# Antibody replacements against Pcc1

The target is transcription factor Pcc1 from Ordospora: MVFKALLELPCESPELVSIAICNEDAEVNKANVEYSHHDNHIVINLSAHRAKDLSRAINAILSRFRLCTETVEMCKSLQK

The starting antibody Fv, numbered sequentially along its heavy (H:) and light (L:) chains, with target residues left unprefixed, is: VH: EVQLVQSGPELKKPGASVKVSCKASGYTFTSYIMNWVRQAPGQGLEWMGWINTNTGEPTYADDFKGRFVFSLDTSVSTAYLQISSLKAEDTAVYYCERSPWLGNWGQGTLVTVSS VL: DIQVTQSPSSLSASVGDRVTITCITSTDVFGILNWYQQKPGKVPKLLISGASTLQPGVPSRFSGSGSGTDFTLTISSLQPEDVATYYCLQIVFVPATFGQGTKVEIK

Modelled complex:
Amino acid sequence: MVFKALLELPCESPELVSIAICNEDAEVNKANVEYSHHDNHIVINLSAHRAKDLSRAINAILSRFRLCTETVEMCKSLQK
Amino acid sequence: EVQLVQSGPELKKPGASVKVSCKASGYTFTSYIMNWVRQAPGQGLEWMGWINTNTGEPTYADDFKGRFVFSLDTSVSTAYLQISSLKAEDTAVYYCERSPWLGNWGQGTLVTVSS
Amino acid sequence: DIQVTQSPSSLSASVGDRVTITCITSTDVFGILNWYQQKPGKVPKLLISGASTLQPGVPSRFSGSGSGTDFTLTISSLQPEDVATYYCLQIVFVPATFGQGTKVEIK
């Protein structure tokens, strides 16, 4: 049985954020993960044979995304 | 301004086919997924699936695998929903929705299936 | 498939009342849950994205909260124009799943 998820995540700098989040795969090794990005979004297709592995991968990717978006928000607040 | 304009209402007999169009304007069509949502008369909203407008790859909810086909024509920024072998229970309003984060909805297309 | 249980199915309240609608998901959806308003005969309208982000043009009396599996939509002071059916949607797991809806009426 294959469990699937779709993360469509809005962000201002999707090229930069997609590079940052796809470079670390340690927590996602048990899942198949496909990244793409658009002007205002990152789209991530995930699948895994176990629901636990899928949830772990989602959590890892969202943690990376939150960190990246915090960095972008901080940089944006320092500009005029 | 972002607009999703759907094709007009359809009256069909059981066993026929229908193709609903959803023409997008005001944004880069291939930059956002397109969802399809069904609402039978007097009922709630039901997610049918989505299509990746960049790759053309559809994903369907289980109840919509088979007779329901999502497709695109990116040259005219249009998404399509085709329903074959229509049944009376397919009577509903069908909506397209650009990315659920943005809340852009088409006006809906009423498909009525009646003998 | 993910279960999304919305409650109550309907409610009737007076103008000015605080209204709370809940959605409970069968698994953690990581705060990625949306709320929609559908007035009679109208297309649905996104009110809140990502559990708590109020959409532009939505009155500030609407708010969303929650995490994990438990989410709420709150109308701090119900107005006559808030008569509608409200839906939540989880958009993480395939298939995406709407709640059954909550019909809100004025007494």

All structures and outcomes here are computed predictions, and none is measured.

## Round 1: H:S31->R, H:W101->H, L:V94->D

Problem: How do these replacements in CDR-H1, H3 and L3 compare with the starting design, our first reference?

Solution: The variant ranks far lower and has no reliable pose. In the reference, H:S31 grazes H38 and D39, while H:W101 lies against E8 and P10 and hydrogen-bonds to the E8 backbone. L:V94 pairs backbones with K4 and packs against K4 and A5. A smaller ring or a charge beside that strand could be costly.

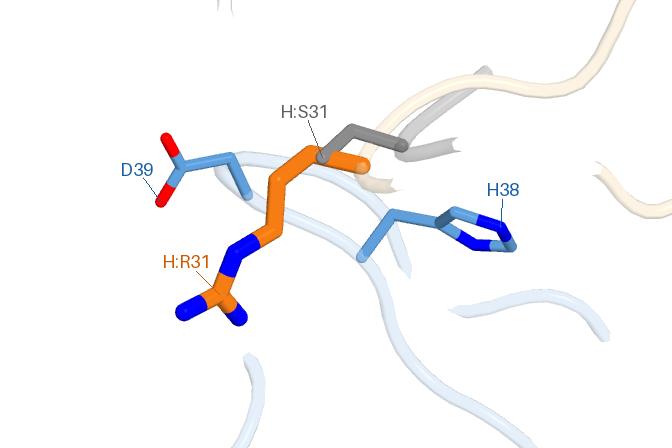
H:S31->R beside H38 and D39, with the old side chain gray, the new orange and target residues blue. Each close-up shows one of several predicted models, with close polar atoms joined by dashes; the text counts only contacts that most of the models share.

## Round 2: H:S99->T, H:W101->Y, L:V92->I, L:V94->E

Problem: What follows from changing both CDR3 loops?

Solution: The result is inferior by the score, and its pose is uncertain. H:S99 originally hydrogen-bonds to E8 and H41, while L:V92 pairs backbones with L6 and touches L7. Both unsuccessful variants put an acid at L:94, which suggests, without proving, a poor fit for charge there.

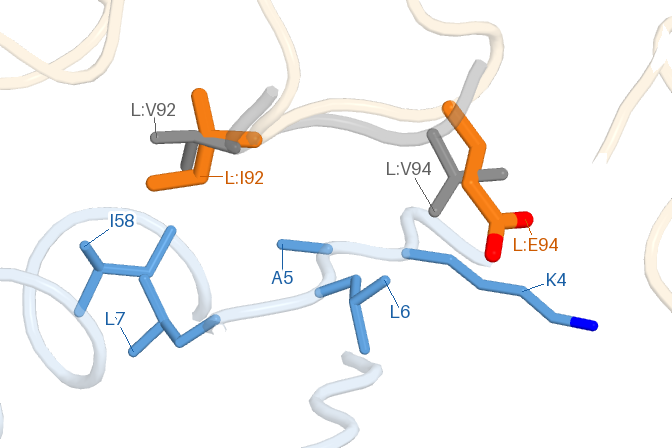
L:V92->I and L:V94->E near K4, A5, L6 and L7.

## Round 3: H:W101->Y, L:I32->F

Problem: How does tyrosine in CDR-H3 fare alongside phenylalanine in CDR-L1?

Solution: The pair is predicted to strengthen binding greatly and becomes the reference. L:I32 reaches only L62, whereas L:F32 spans L7, L9 and L62. H:Y101 stays against E8 but loses tryptophan's backbone hydrogen bond and P10 contact, and H:Y32 leaves N40. Fuller coverage of the leucines plausibly outweighs these losses, though neither replacement is tested alone.

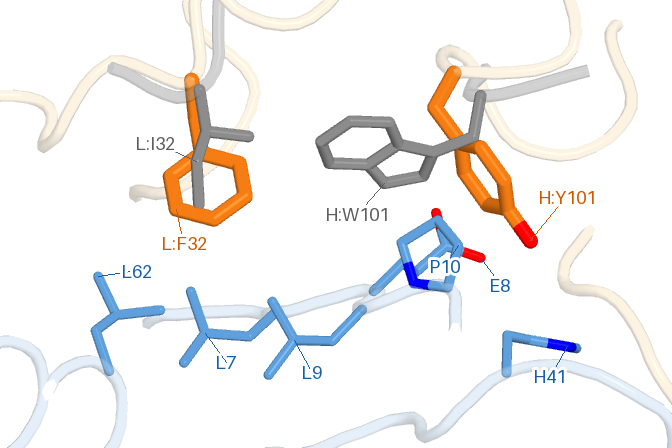
L:I32->F and H:W101->Y with L7, E8, L9, P10 and L62.

## Round 4: H:T28->H, H:I33->L, L:F30->V, L:V92->A

Problem: What happens when CDR-H1 changes and two light-chain side chains shrink?

Solution: The design ranks far lower, with no dependable pose. In the reference, H:T28 hydrogen-bonds to D39, H:I33 touches E8, and L:F30 covers the helical residues S55, I58, N59 and L62. Valine probably covers less of that helix, and alanine less of L7.

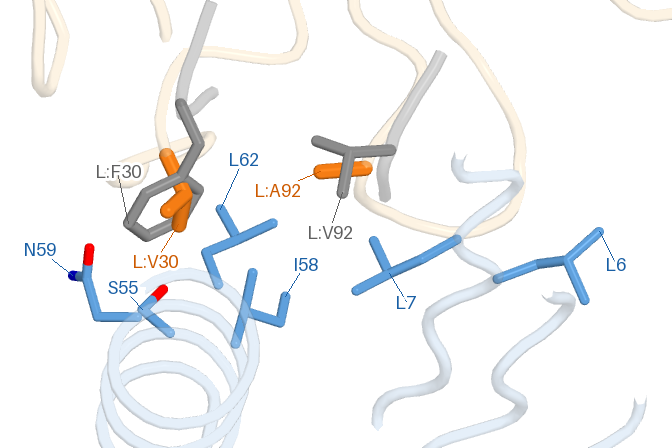
L:F30->V and L:V92->A near L6, L7, I58 and L62.

## Round 5: H:S31->F, H:S99->M, L:F30->T

Problem: What comes of enlarging two heavy-chain serines while putting threonine in CDR-L1?

Solution: This is predicted to weaken binding greatly, and the pose is unresolved. Methionine lacks the hydroxyl that H:S99 offers E8, and threonine lacks the ring lying on the helix. Phenylalanine might also crowd H38, which H:S31 now contacts.

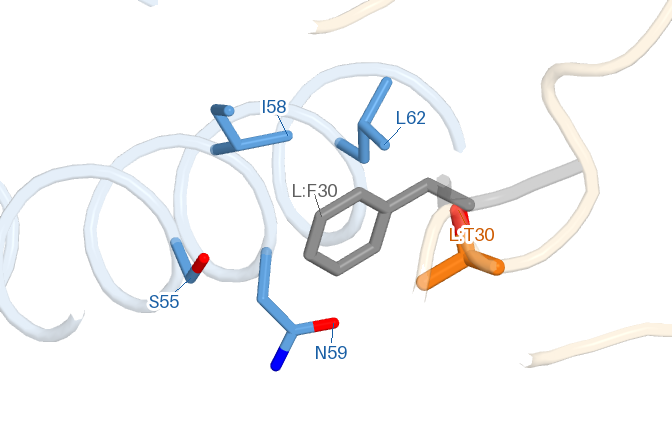
L:F30->T laid onto the reference pose beside S55, I58, N59 and L62.

## Round 6: H:S31->D, H:P100->S, L:V92->I

Problem: How do two polar heavy-chain replacements fare with a larger CDR-L3 side chain?

Solution: They rank higher and are carried forward together. L:I92 keeps the L6 backbone bond and L7 contact while also reaching I58, bridging strand and helix. H:Y101 gains packing and a hydrogen bond with H41. H:S100, like proline, only brushes E8. H:D31 retains the H38 contact and a backbone bond to H41, but sits near the like-charged D39. The added contacts may explain the gain.

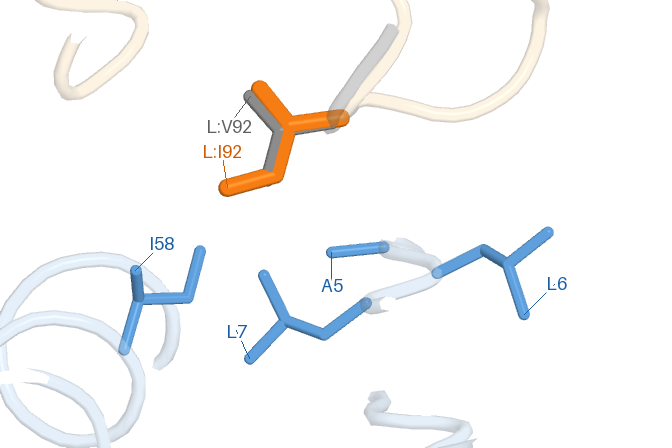
L:V92->I beside A5, L6, L7 and I58.

## Round 7: H:Y32->T, H:Y101->H, L:F30->Y, L:F32->L

Problem: What is the effect of replacing four aromatic residues?

Solution: The variant is far inferior by the score. L:L32 merely grazes L7, giving up phenylalanine's leucine coverage. L:Y30 gains a hydrogen bond to S55 but loses N59. H:T32 still touches H41, yet H:H101 loses its E8 packing, and both H:H101 and H:D31 lack the earlier H41 hydrogen bonds. One new polar contact apparently cannot offset so much.

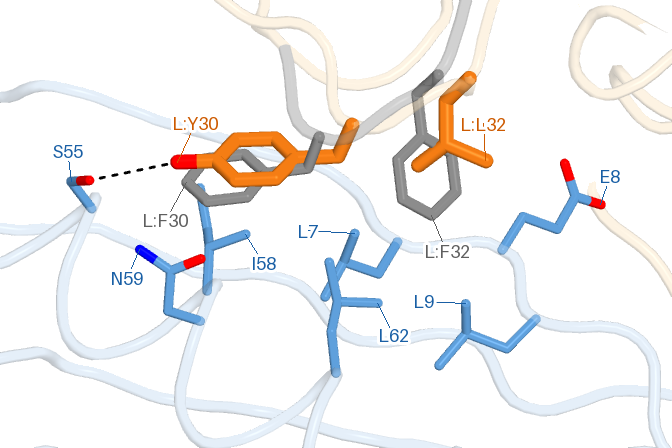
L:F30->Y and L:F32->L with L7, L9, S55, N59 and L62.

## Round 8: H:D31->S, H:Y101->F, L:F32->M, L:A96->K

Problem: Where does a variant with one acid removed and a CDR-L3 lysine added rank?

Solution: It ranks about level, so the reference stays. L:K96 forms a salt bridge with E8 where alanine had no steady contact, and H:S31 removes the like charge beside D39. However, H:F101 keeps its packing but cannot hydrogen-bond to H41, and L:M32 only skims the leucines. Gains and losses may cancel.

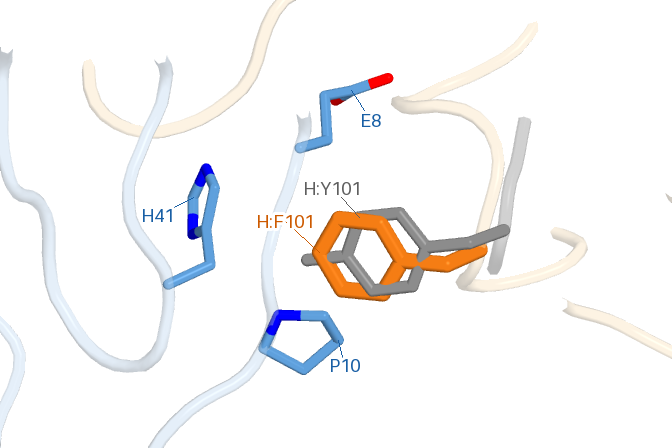
H:Y101->F beside E8, P10 and H41.

## Round 9: H:S99->N, H:S100->D, L:F30->W

Problem: How does a more polar CDR-H3 fare with a larger CDR-L1 ring?

Solution: Binding is predicted to weaken greatly, and no trustworthy pose emerges. Asparagine may disturb the H:S99 bond to E8, while H:D100 could repel that glutamate. Tryptophan may be too bulky for phenylalanine's place on the helix.

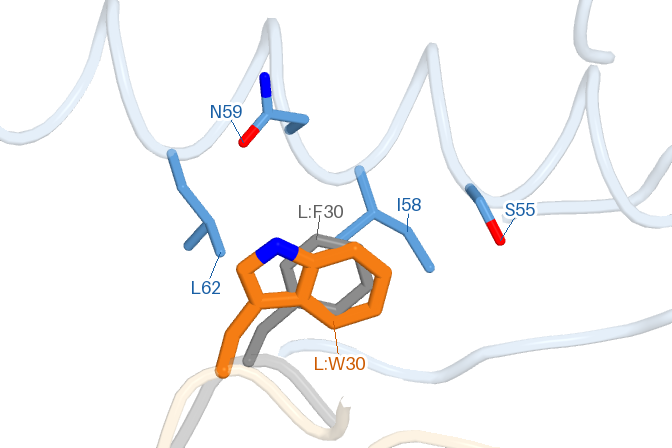
L:F30->W beside S55, I58, N59 and L62.

## Round 10: H:D31->N, H:I33->A, H:S99->T, L:F30->R

Problem: What do three heavy-chain replacements and a CDR-L1 arginine produce?

Solution: The design ranks far lower and cannot be placed confidently. Alanine likely gives up the H:I33 packing against E8, and arginine brings charge toward the nonpolar I58 and L62. Any benefit of neutralizing H:D31 or keeping a hydroxyl at H:99 is hidden.

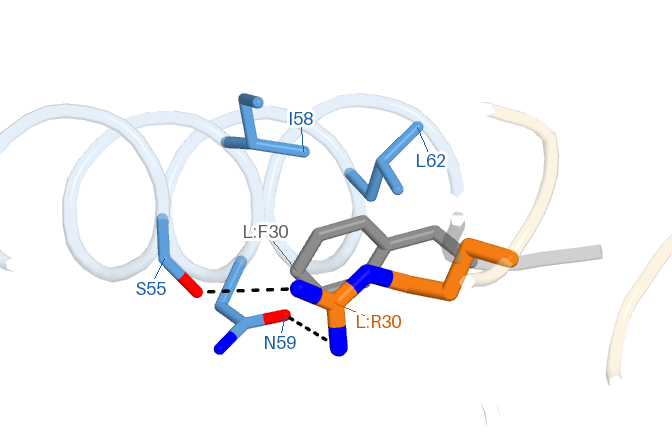
L:F30->R beside S55, I58, N59 and L62.

## Round 11: H:Y32->W, L:F30->V, L:I92->L

Problem: Can these hydrophobic replacements stand in for the current residues?

Solution: They are far inferior by the score, leaving the pose in doubt. Tryptophan enlarges the ring against H41, valine removes the ring on the helix, and leucine reshapes the bridge between L7 and I58. Shape seems to matter beyond hydrophobicity.

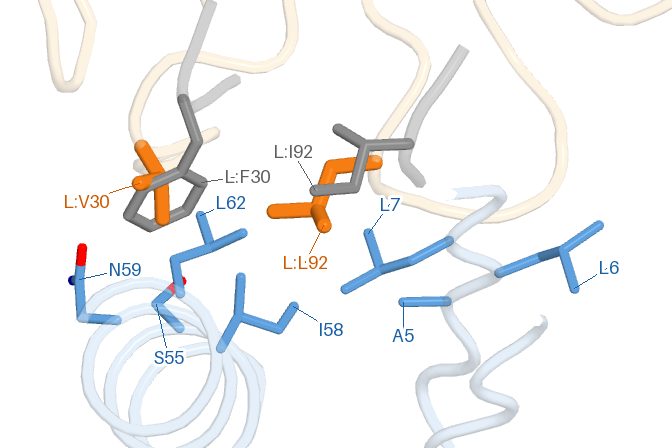
L:I92->L and L:F30->V near L7, I58 and L62.

## Round 12: H:T30->I, L:F93->L

Problem: How do aliphatic replacements in CDR-H1 and L3 compare?

Solution: This pair ranks lower. H:I30 brushes H38 just as threonine does. L:F93 rests against L54 and I58, but leucine only grazes them, along with K4 and A5. H:N54 gains packing against H38 while H:Y101 loses packing against H41. Looser helix contact is a plausible cause.

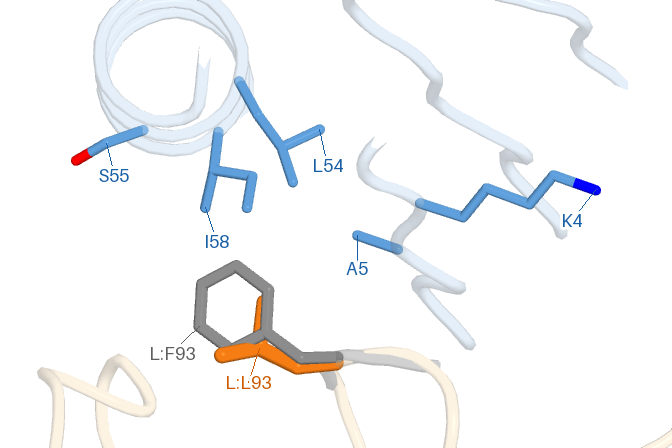
L:F93->L with K4, A5, L54 and I58.

## Round 13: L:F30->Y, L:F32->Y

Problem: What does adding a hydroxyl to each CDR-L1 phenylalanine do?

Solution: It is predicted to weaken binding greatly. L:Y30 loses S55, L:Y32 loses L9, and H:Y101 loses both its packing and its hydrogen bond with H41. The hydroxyls may fit this largely nonpolar surface poorly and shift the antibody, though either could be responsible.

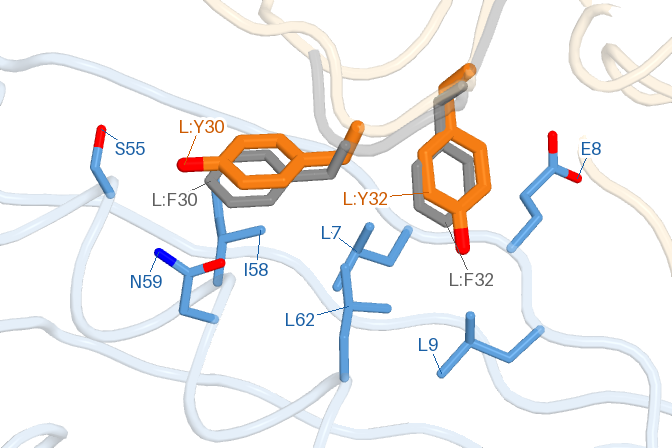
L:F30->Y and L:F32->Y with L7, L9, S55, I58 and L62.

## Round 14: H:Y101->K, L:F30->I, L:F32->A, L:V94->L

Problem: How does a CDR-H3 lysine fare with three aliphatic light-chain replacements?

Solution: The variant ranks far lower, without a credible pose. Lysine could pair with E8, but the rings covering P10, H41, the helix and the leucines are all gone. Leucine's fit against K4 and A5 cannot be judged separately.

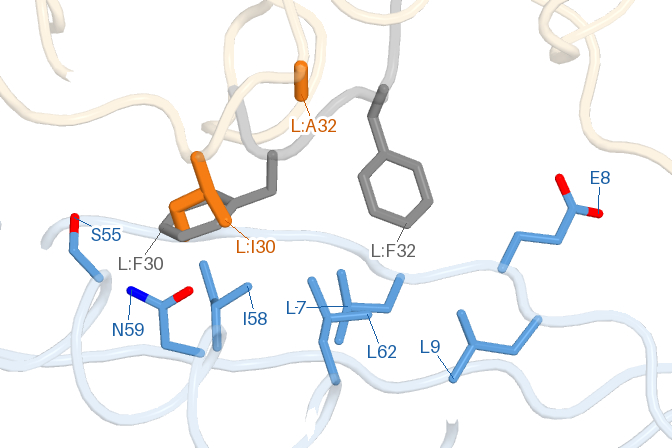
L:F30->I and L:F32->A near L7, L9, I58 and L62.

## Round 15: H:N52->K, H:N54->D, L:Q55->L, L:I91->V

Problem: What follows from two charges in CDR-H2 and replacements in CDR-L2 and L3?

Solution: The combination is superior by the score and becomes the reference. H:D54 packs against H38, which asparagine only brushes, and H:K52 newly grazes S36 and N45. L:L55 makes no steady contact, and L:V91 skims L6 as isoleucine does. An acid may suit the neighboring histidine, but these modest changes do not clearly explain the gain.

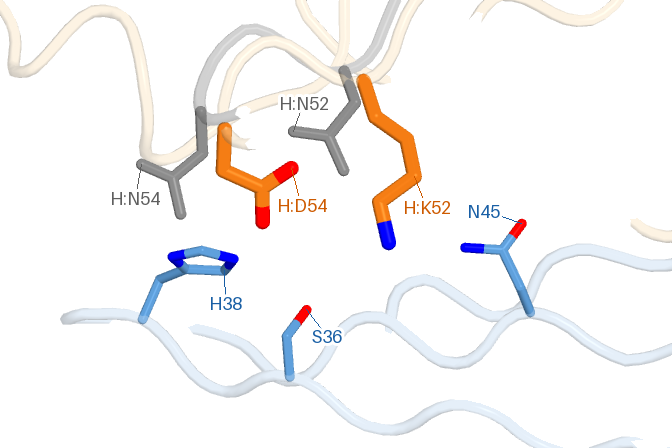
H:N54->D and H:N52->K beside S36, H38 and N45.

## Round 16: H:Y32->S, L:F30->L, L:F32->I, L:V94->D

Problem: What happens when three CDR1 rings are replaced and CDR-L3 gains an acid?

Solution: The result ranks far lower, with an unreliable pose. The reference's aromatic contacts with H41, the helix and the leucines probably shrink, and charge again lands beside K4 and A5.

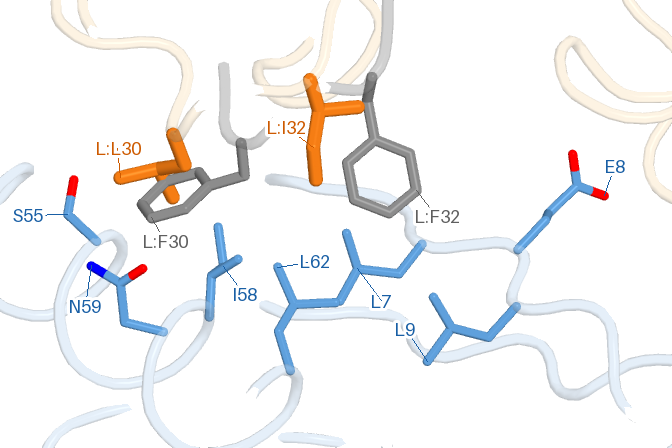
L:F30->L and L:F32->I near L7, L9, I58 and L62.

## What Pcc1 asks of a binder

The best design comes from round 15, retains the replacements of rounds 3 and 6, and ranks far higher than the start, with a confidently predicted interface.

Its sequence is: VH: EVQLVQSGPELKKPGASVKVSCKASGYTFTDYIMNWVRQAPGQGLEWMGWIKTDTGEPTYADDFKGRFVFSLDTSVSTAYLQISSLKAEDTAVYYCERSSYLGNWGQGTLVTVSS VL: DIQVTQSPSSLSASVGDRVTITCITSTDVFGFLNWYQQKPGKVPKLLISGASTLLPGVPSRFSGSGSGTDFTLTISSLQPEDVATYYCLQVIFVPATFGQGTKVEIK

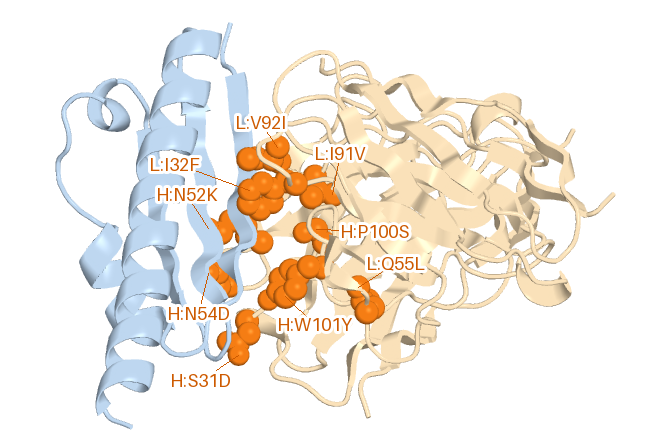
The final complex, with Pcc1 pale blue, the antibody pale orange and side chains differing from the start as orange spheres.

The predictions favor a hydrophobic light-chain surface spanning strand and helix: L:F30 across S55, I58, N59 and L62, L:F32 over L7, L9 and L62, and L:F93 against L54 and I58. L:I92 and L:V94 add nonpolar packing and backbone bonds to L6 and K4.

On the heavy chain, they favor small polar residues near E8, where H:S99 and H:S100 both hydrogen-bond in the final model, and H:Y101, whose ring covers E8, P10 and H41 and which hydrogen-bonds to H41. H:Y32, H:I33, H:W50 and H:D54 support these by packing against H41, E8, L6 and H38, respectively. Like charges remain between H:D31 and D39 and between H:E57 and E34, tolerated but not shown to help.

The predictions argue against replacing L:F30 or H:S99, shrinking L:F93, adding hydroxyls to both CDR-L1 rings, or placing an acid at L:94. Because every round combines replacements, these preferences remain inferences about individual positions.